A binder for this site had to satisfy two kinds of chemistry at once. The surface, on a DNA alkylation repair protein from Cyanophyceae, mixed hydrophobic and aromatic side chains, which favor burial, with acidic and basic ones, which need water or a polar partner. The binder was a nanobody, numbered here sequentially along its chain, as is the target. All structures and outcomes were computed and would need confirming by experiment.

Target: MVAECLLEEEDELVQKGCGWMLKAASKSYPDDVFKFVLRYQGQLPRSVVRTAIAKLSDSQRQQVLKHKATSC

Starting nanobody: EVQLVESGGGLVQAGGSLRLSCAASGRPFFLLEMGWFRQAPGKERTFVARINPIGGSTYYADSVKGRFTISRDNAKNTVYLQMNSLKPEDTAIYYCAASLYDGSGGEYDYWGQGTQVTVSS

Folding the sequences together gives this model.
């Protein structure tokens, strides 16, 4: 069962699963995960974003971290 | 590459119900915005419903609000359209569509071949 990436803040287990799922997908689809995180990071817990981008390139990680600081 | 295959179309009497399914493959489904469109004979293809990958937020054309429900099952890589209280004007080819987001929103990059829905009076 694939966990949804959309989480209530209080369900820490589901949040960890969402981050892991994004991280795993980034191995084969790094650009897809990068674009998804840029688009939706304002709706994702910080821990999910950090996990999701862990395997992205340094350039992509920096863009996500920079963009997060300026959106909501 | 995303491949989309619709199913569940058919003939149904007015007032009846039908559930369409769309199986997706080729890209991580849980990242995709999914939508349904329809094209009635002699008319342009029009928006029916869409569902975001985050929040499960759904959006509907006014003509189907309250009657149609879009949903997704990420474990099965499938999006559904539950159609209730069907009317003859719902007769159309129904297309599944997917967007791999690149900043523009509302544009769909991948389309299925369509499934016919016919509502008789």
């Amino acid at each position: 069962m694939v966990a949804e990436c959309l989480l209530e803040e209080e369900d820490e287990l589901v949040q960890k699963g969402c981050g892991w799922m994004l991280k795993a997908a980034s191995k084969s689809y790094p650009d897809d995960v990068f674009k998804f995180v840029l688009r939706y990071q304002g709706q994702l817990p910080r821990s999910v974003v950090r996990t999701a981008i862990a395997k992205l390139s340094d350039s992509q990680r920096q863009q996500v971290l920079k963009h997060k600081a300026t959106s909501c | 590459e995303v491949q989309l295959v619709e199913s569940g179309g058919g003939l149904v009497q007015a007032g009846g119900s039908l559930r369409l399914s769309c199986a997706a493959s080729g890209r991580p489904f849980f990242l995709l915005e999914m939508g349904w469109f329809r094209q009635a004979p002699g008319k342009e293809r029009t928006f029916v419903a869409r569902i975001n990958p985050i929040g499960g937020s759904t959006y509907y054309a006014d003509s189907v609000k309250g009657r149609f429900t879009i949903s997704r099952d990420n474990a099965k890589n499938t999006v559904y359209l539950q159609m209730n209280s069907l009317k003859p004007e719902d007769t159309a080819i129904y297309y599944c569509a997917a967007s791999l987001y690149d900043g523009s929103g509302g544009e769909y990059d991948y389309w299925g071949q369509g499934t016919q829905v016919t509502v008789s009076s």

In the starting model, the binder's CDR1 loop set F30 against target M21, L22 and A25, and L31 against target D32, V33 and F36, while R27 made a salt bridge to that aspartate. From CDR2, P53 and I54 met target F36 and Y40. Each trial altered the template, the best binder so far.

## Trial 1: CDR1 and CDR2

Given G26→V and S57→P, the binder was predicted to bind better. Position 26 lost its backbone hydrogen bond to target Y29, but P57 rested against target E4, C5 and L6, where serine had made no lasting contact. The pose shifted, bringing binder N52 onto target L6 and drawing I54 away from target Y40 and L44. Proline's rigid ring plausibly suited that target loop, though neither change was tested alone here. Both entered the template.

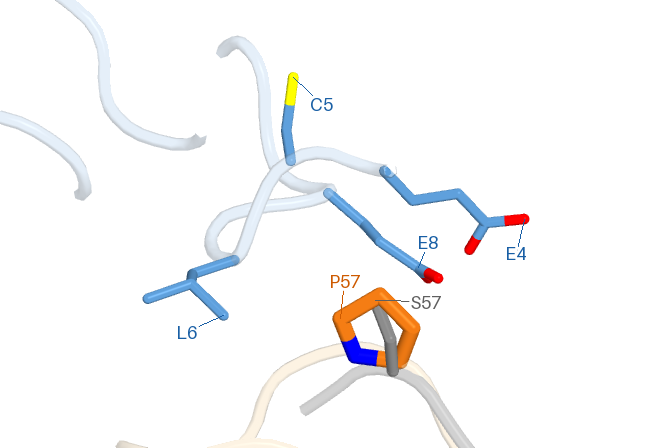
S57→P beside target E4, C5, L6 and E8, with the old binder overlaid on the new pose, the old side chain gray, the new one orange and the target blue. Each close-up shows one of several predicted models, with close polar atoms joined by dashes; a bond that most other predictions lack is treated as absent in the text.

## Trial 2: CDR2 and CDR3

The takeaway for P57→S with Y101→F was that predicted binding deteriorated. S57 traded the proline's packing for hydrogen bonds to target E8 and the backbone of C5. F101, lacking a hydroxyl, lost a hydrogen bond to target D32 but lay against D32, K35 and F36. Either trade could have been costly, and the template stood.

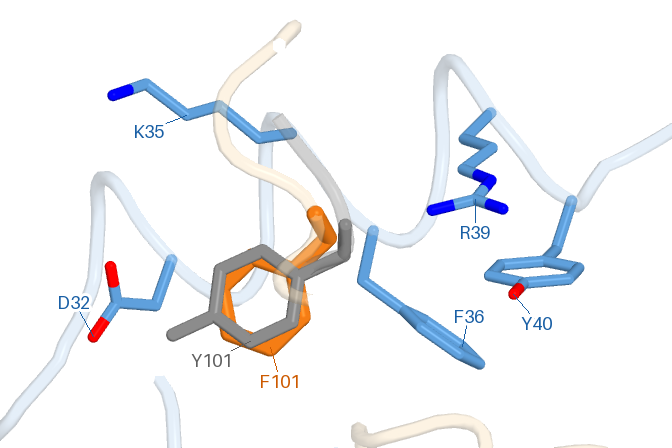
Y101→F near target D32, K35 and F36.

## Trial 3: position 54

With I54→L, the modelled interface was far worse than the template's. Isoleucine had nestled against target C18 and F36; leucine yielded no reliable docking. Since the two are isomers, shape probably mattered more than hydrophobicity. I54 stayed.

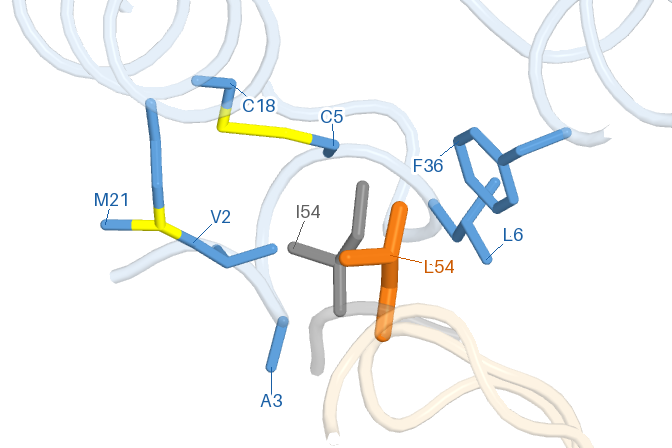
I54→L near target L6, C18, M21 and F36.

## Trial 4: position 53

A binder carrying P53→M was expected to bind far worse. Proline had lain against the rings of target F36 and Y40, and the variant could not be placed with confidence. A flexible methionine may have cost CDR2 its shape. P53 stayed.

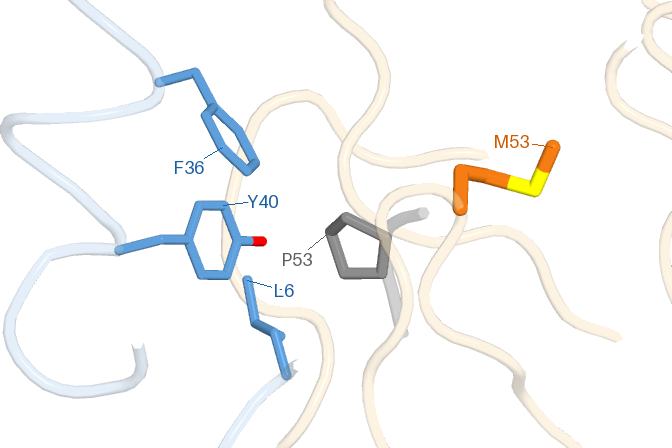
P53→M, overlaid on the earlier pose, with target L6, F36 and Y40.

## Trial 5: CDR2 and CDR3

For N52→L, Y59→L and Y101→F together, computed binding improved. L52 kept the contact with target L6, now matching hydrocarbon with hydrocarbon. L59 gave up a hydrogen bond and packing with target E4, while F101 left target D32 for K35, R39 and Y40. The leucine pairing was a plausible gain, but credit could not be divided. All three were kept.

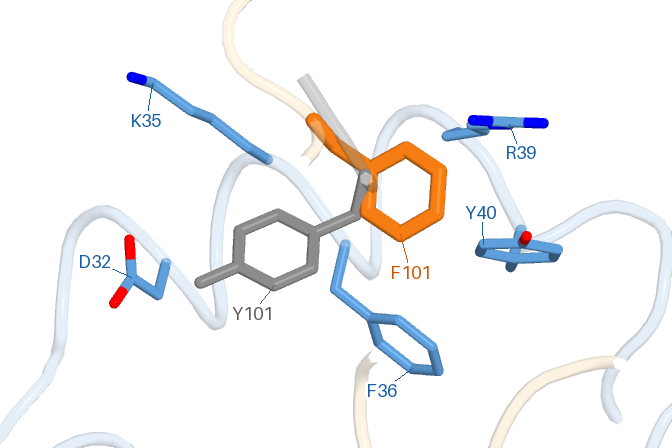
Y101→F among target D32, K35, F36, R39 and Y40.

## Trial 6: position 54

The interface predicted for I54→Q fell far below the template's. Isoleucine had only grazed target L7, C18 and F36 in this template, yet glutamine left no credible pose. Its amide was probably ill suited to such nonpolar neighbors. The change was dropped.

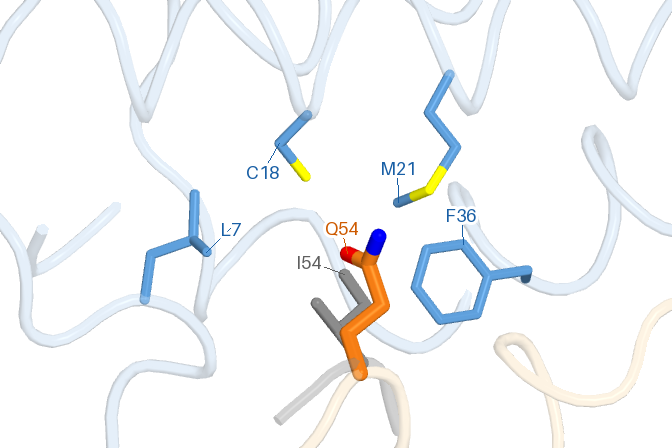
I54→Q, overlaid on the earlier pose, with target L7, C18, M21 and F36.

## Trial 7: position 52

Given L52→I, the binder was expected to bind far worse. Leucine had leaned on target L6, whereas the isoleucine variant found no dependable placement. Branching next to the backbone may have crowded the loop. L52 remained.

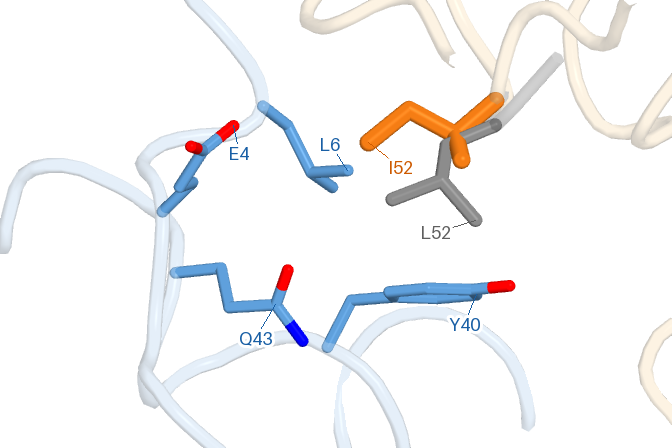
L52→I near target E4, L6, Y40 and Q43.

## Trial 8: position 26

The verdict on V26→G was that predicted binding improved. Valine had made no stable contact, and glycine merely brushed target Y29. Elsewhere, binder R27 left Y29 and formed a salt bridge with target D32, and I54 settled against target C18. Glycine's backbone freedom may have allowed these adjustments. The restored G26 joined the template.

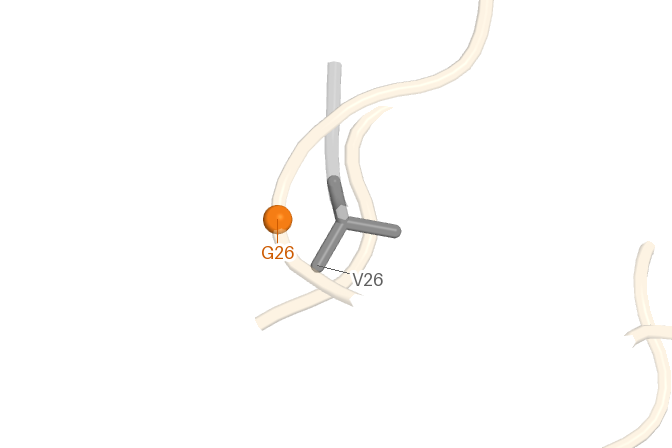
V26→G, with no target residue near enough to be drawn.

## Trial 9: CDR1 and CDR3

With R27→G and L100→R, the computed interface was worse than the template's. G27 lost the salt bridge to target D32, and R100 made one instead, where leucine had skimmed target R39. Supplying the charge from another loop apparently did not compensate. Neither change was kept.

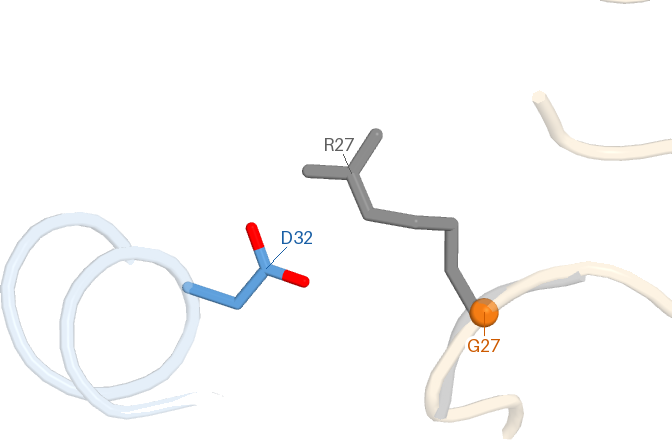
R27→G beside target D32.

## Trial 10: CDR1 and CDR2

A binder given R27→Y, L52→K and I54→P was predicted to bind far worse. Y27 replaced the salt bridge to target D32 with a hydrogen bond and packing against Y29 and D32. K52 still touched target L6 and paired with E4, while P54 abandoned target C18 and F36 for L6 and L7. Despite new contacts elsewhere, binder L31 lost target D32 and P53 lost target Y40. The new polar bonds seemingly could not repay the disturbed packing, and the template stood.

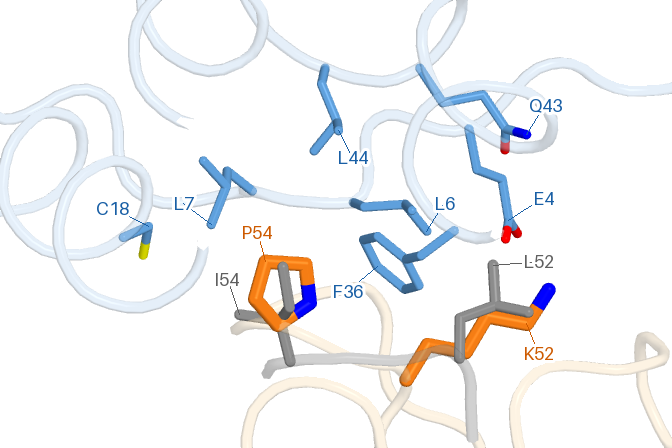
I54→P and L52→K near target E4, L6, L7, C18 and F36.

## Trial 11: CDR3

The takeaway for S99→Y, F101→N and G103→L was improved binding in the model. Serine had scarcely reached target R39; Y99 both lay against it and hydrogen-bonded to it, a pairing suited to arginine's flat, charged group. N101 gave up phenylalanine's packing with target D32, K35 and F36, only brushing K35, and position 103 still had no lasting contact. Binder E33 gained a hydrogen bond to target Y40, although R27 came near the like charge of target K35. Y99 was the likeliest contributor, but was not isolated. All three were carried forward.

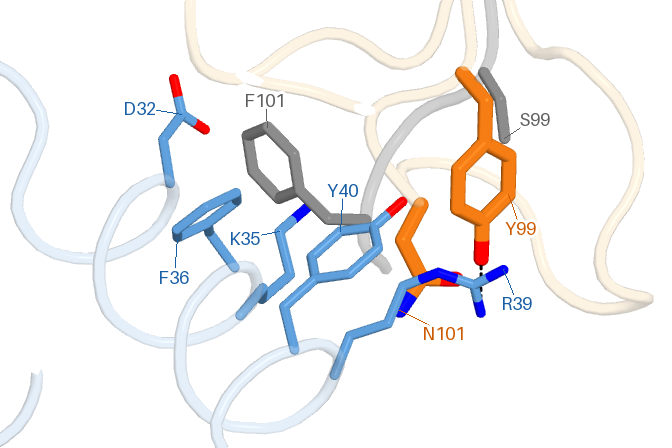
F101→N and S99→Y near target D32, K35, R39 and Y40.

## Trial 12: CDR1 and CDR2

The interface computed for F30→V with I54→G was far poorer than the template's. F30 had covered target M21, L22 and A25, and I54 had met target C18 and F36. Shrinking both presumably removed too much nonpolar surface, and no trustworthy pose emerged. Both were discarded.

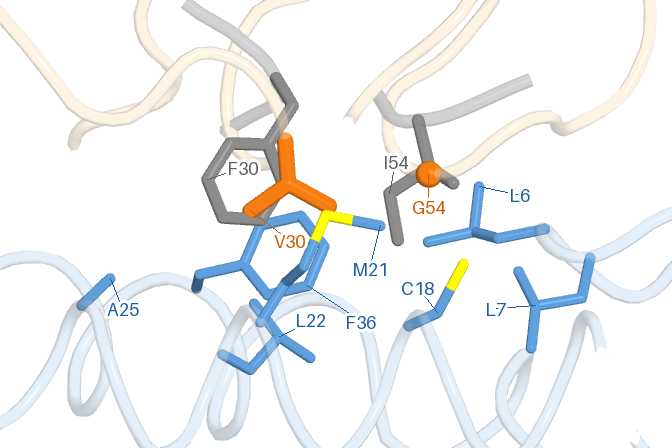
F30→V and I54→G near target C18, M21, L22, A25 and F36.

## Trial 13: position 26

Given G26→E, the binder was expected to bind worse. Both residues only grazed target Y29, and binder L31 even gained contact with target V33, so the contacts did not explain the loss. As with valine, a side chain here may have constrained the backbone. G26 stayed.

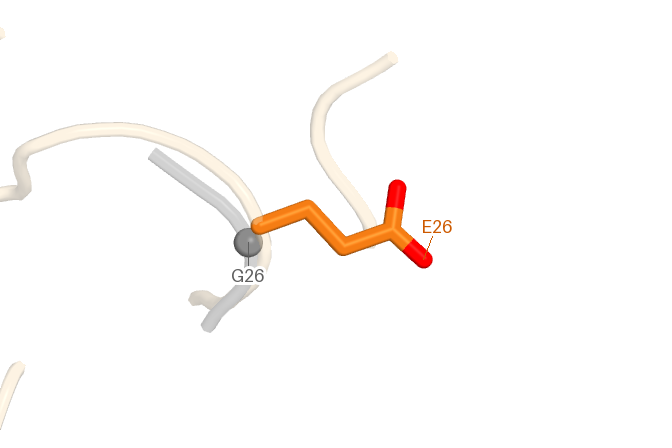
G26→E, with no target residue close enough to show.

## Trial 14: CDR2

For I54→E with P57→K, predicted binding deteriorated sharply. Charges replaced the side chains that had met target C18 and F36 and the target's E4–L6 loop, and no convincing complex formed. Burying glutamate would probably have been costly, though lysine's share was unknown. The template was unchanged.

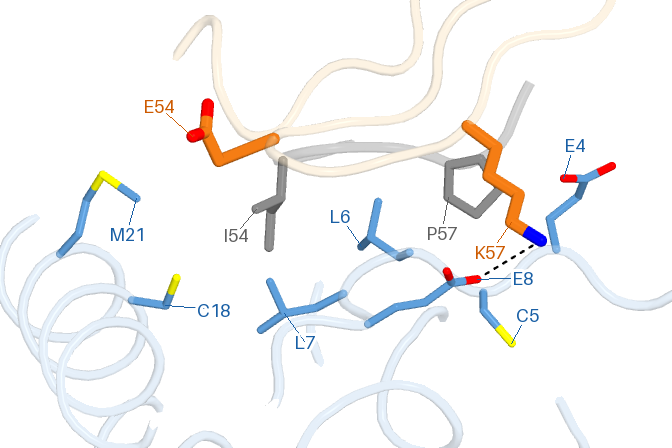
I54→E and P57→K near target E4, C5, L6 and C18.

## Trial 15: CDR1 and CDR3

With E33→L and N101→F, the modelled interface was worse than the template's. L33 could not hydrogen-bond to target Y40 and only brushed it. F101 lay against target D32 and K35, but binder Y99 lost its packing with target R39. These losses apparently outweighed the relief of like-charge approaches between binder R27 and target K35, and binder D102 and target D32. Neither change was kept.

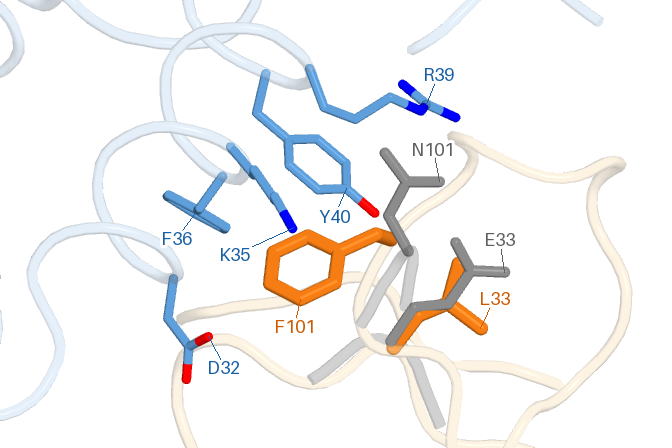
N101→F and E33→L near target D32, K35, R39 and Y40.

## Trial 16: CDR2 and CDR3

A binder with P53→M and Y99→D was predicted to bind far worse. M53 touched target L6 as well as F36 and Y40, but D99, despite its complementary charge, lost tyrosine's hold on target R39. The hydrogen bond from binder E33 to target Y40 also vanished, although N101 and D102 gained contacts. Methionine had already fared badly alone, so aspartate's share was uncertain. The template stood.

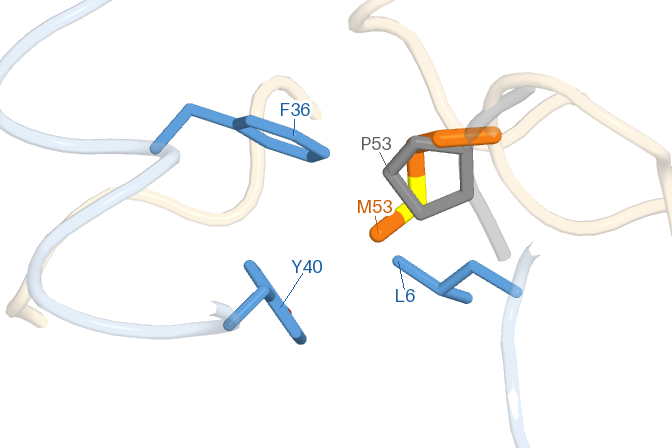
P53→M beside target L6, F36 and Y40.

## What the site asked of a binder

The best design came from trial 11. It differed from the start by N52→L, S57→P, Y59→L, S99→Y, Y101→N and G103→L, and was predicted to bind far better, with a confidently modelled interface.

Final nanobody: EVQLVESGGGLVQAGGSLRLSCAASGRPFFLLEMGWFRQAPGKERTFVARILPIGGPTLYADSVKGRFTISRDNAKNTVYLQMNSLKPEDTAIYYCAAYLNDLSGGEYDYWGQGTQVTVSS

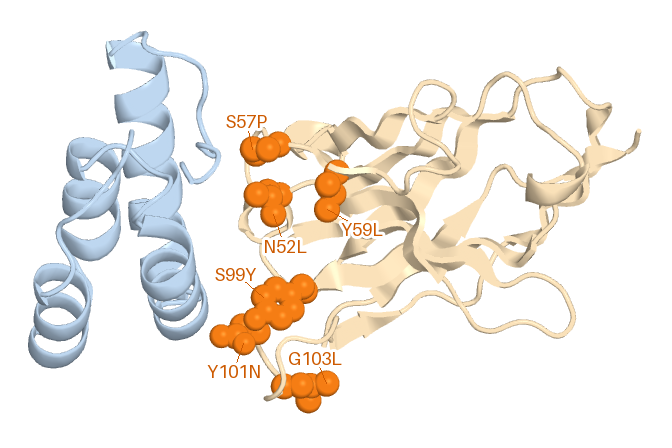
The final complex, with the target pale blue, the binder pale orange and side chains differing from the start as orange spheres.

The predictions favored a closely fitted nonpolar core. Binder P53 and I54 met target F36, Y40 and C18, while L52 and P57 covered the target loop around L6. In CDR1, aromatic F30 lay over target M21, L22 and A25, and L31 against target F36. Single changes supported leucine at 52, proline at 53, isoleucine at 54 and glycine at 26; evidence for other positions came from combinations or contacts alone.

Around that core, the models favored specific polar partners: binder R27 for target D32, E33 for target Y40, Y99 for target R39 and D102 for target K35. They argued against swapping leucine and isoleucine at 52 or 54, putting polar groups at 54, placing methionine at 53, or adding a side chain at 26. Extra contacts were no assurance of better predicted binding when the core was disturbed.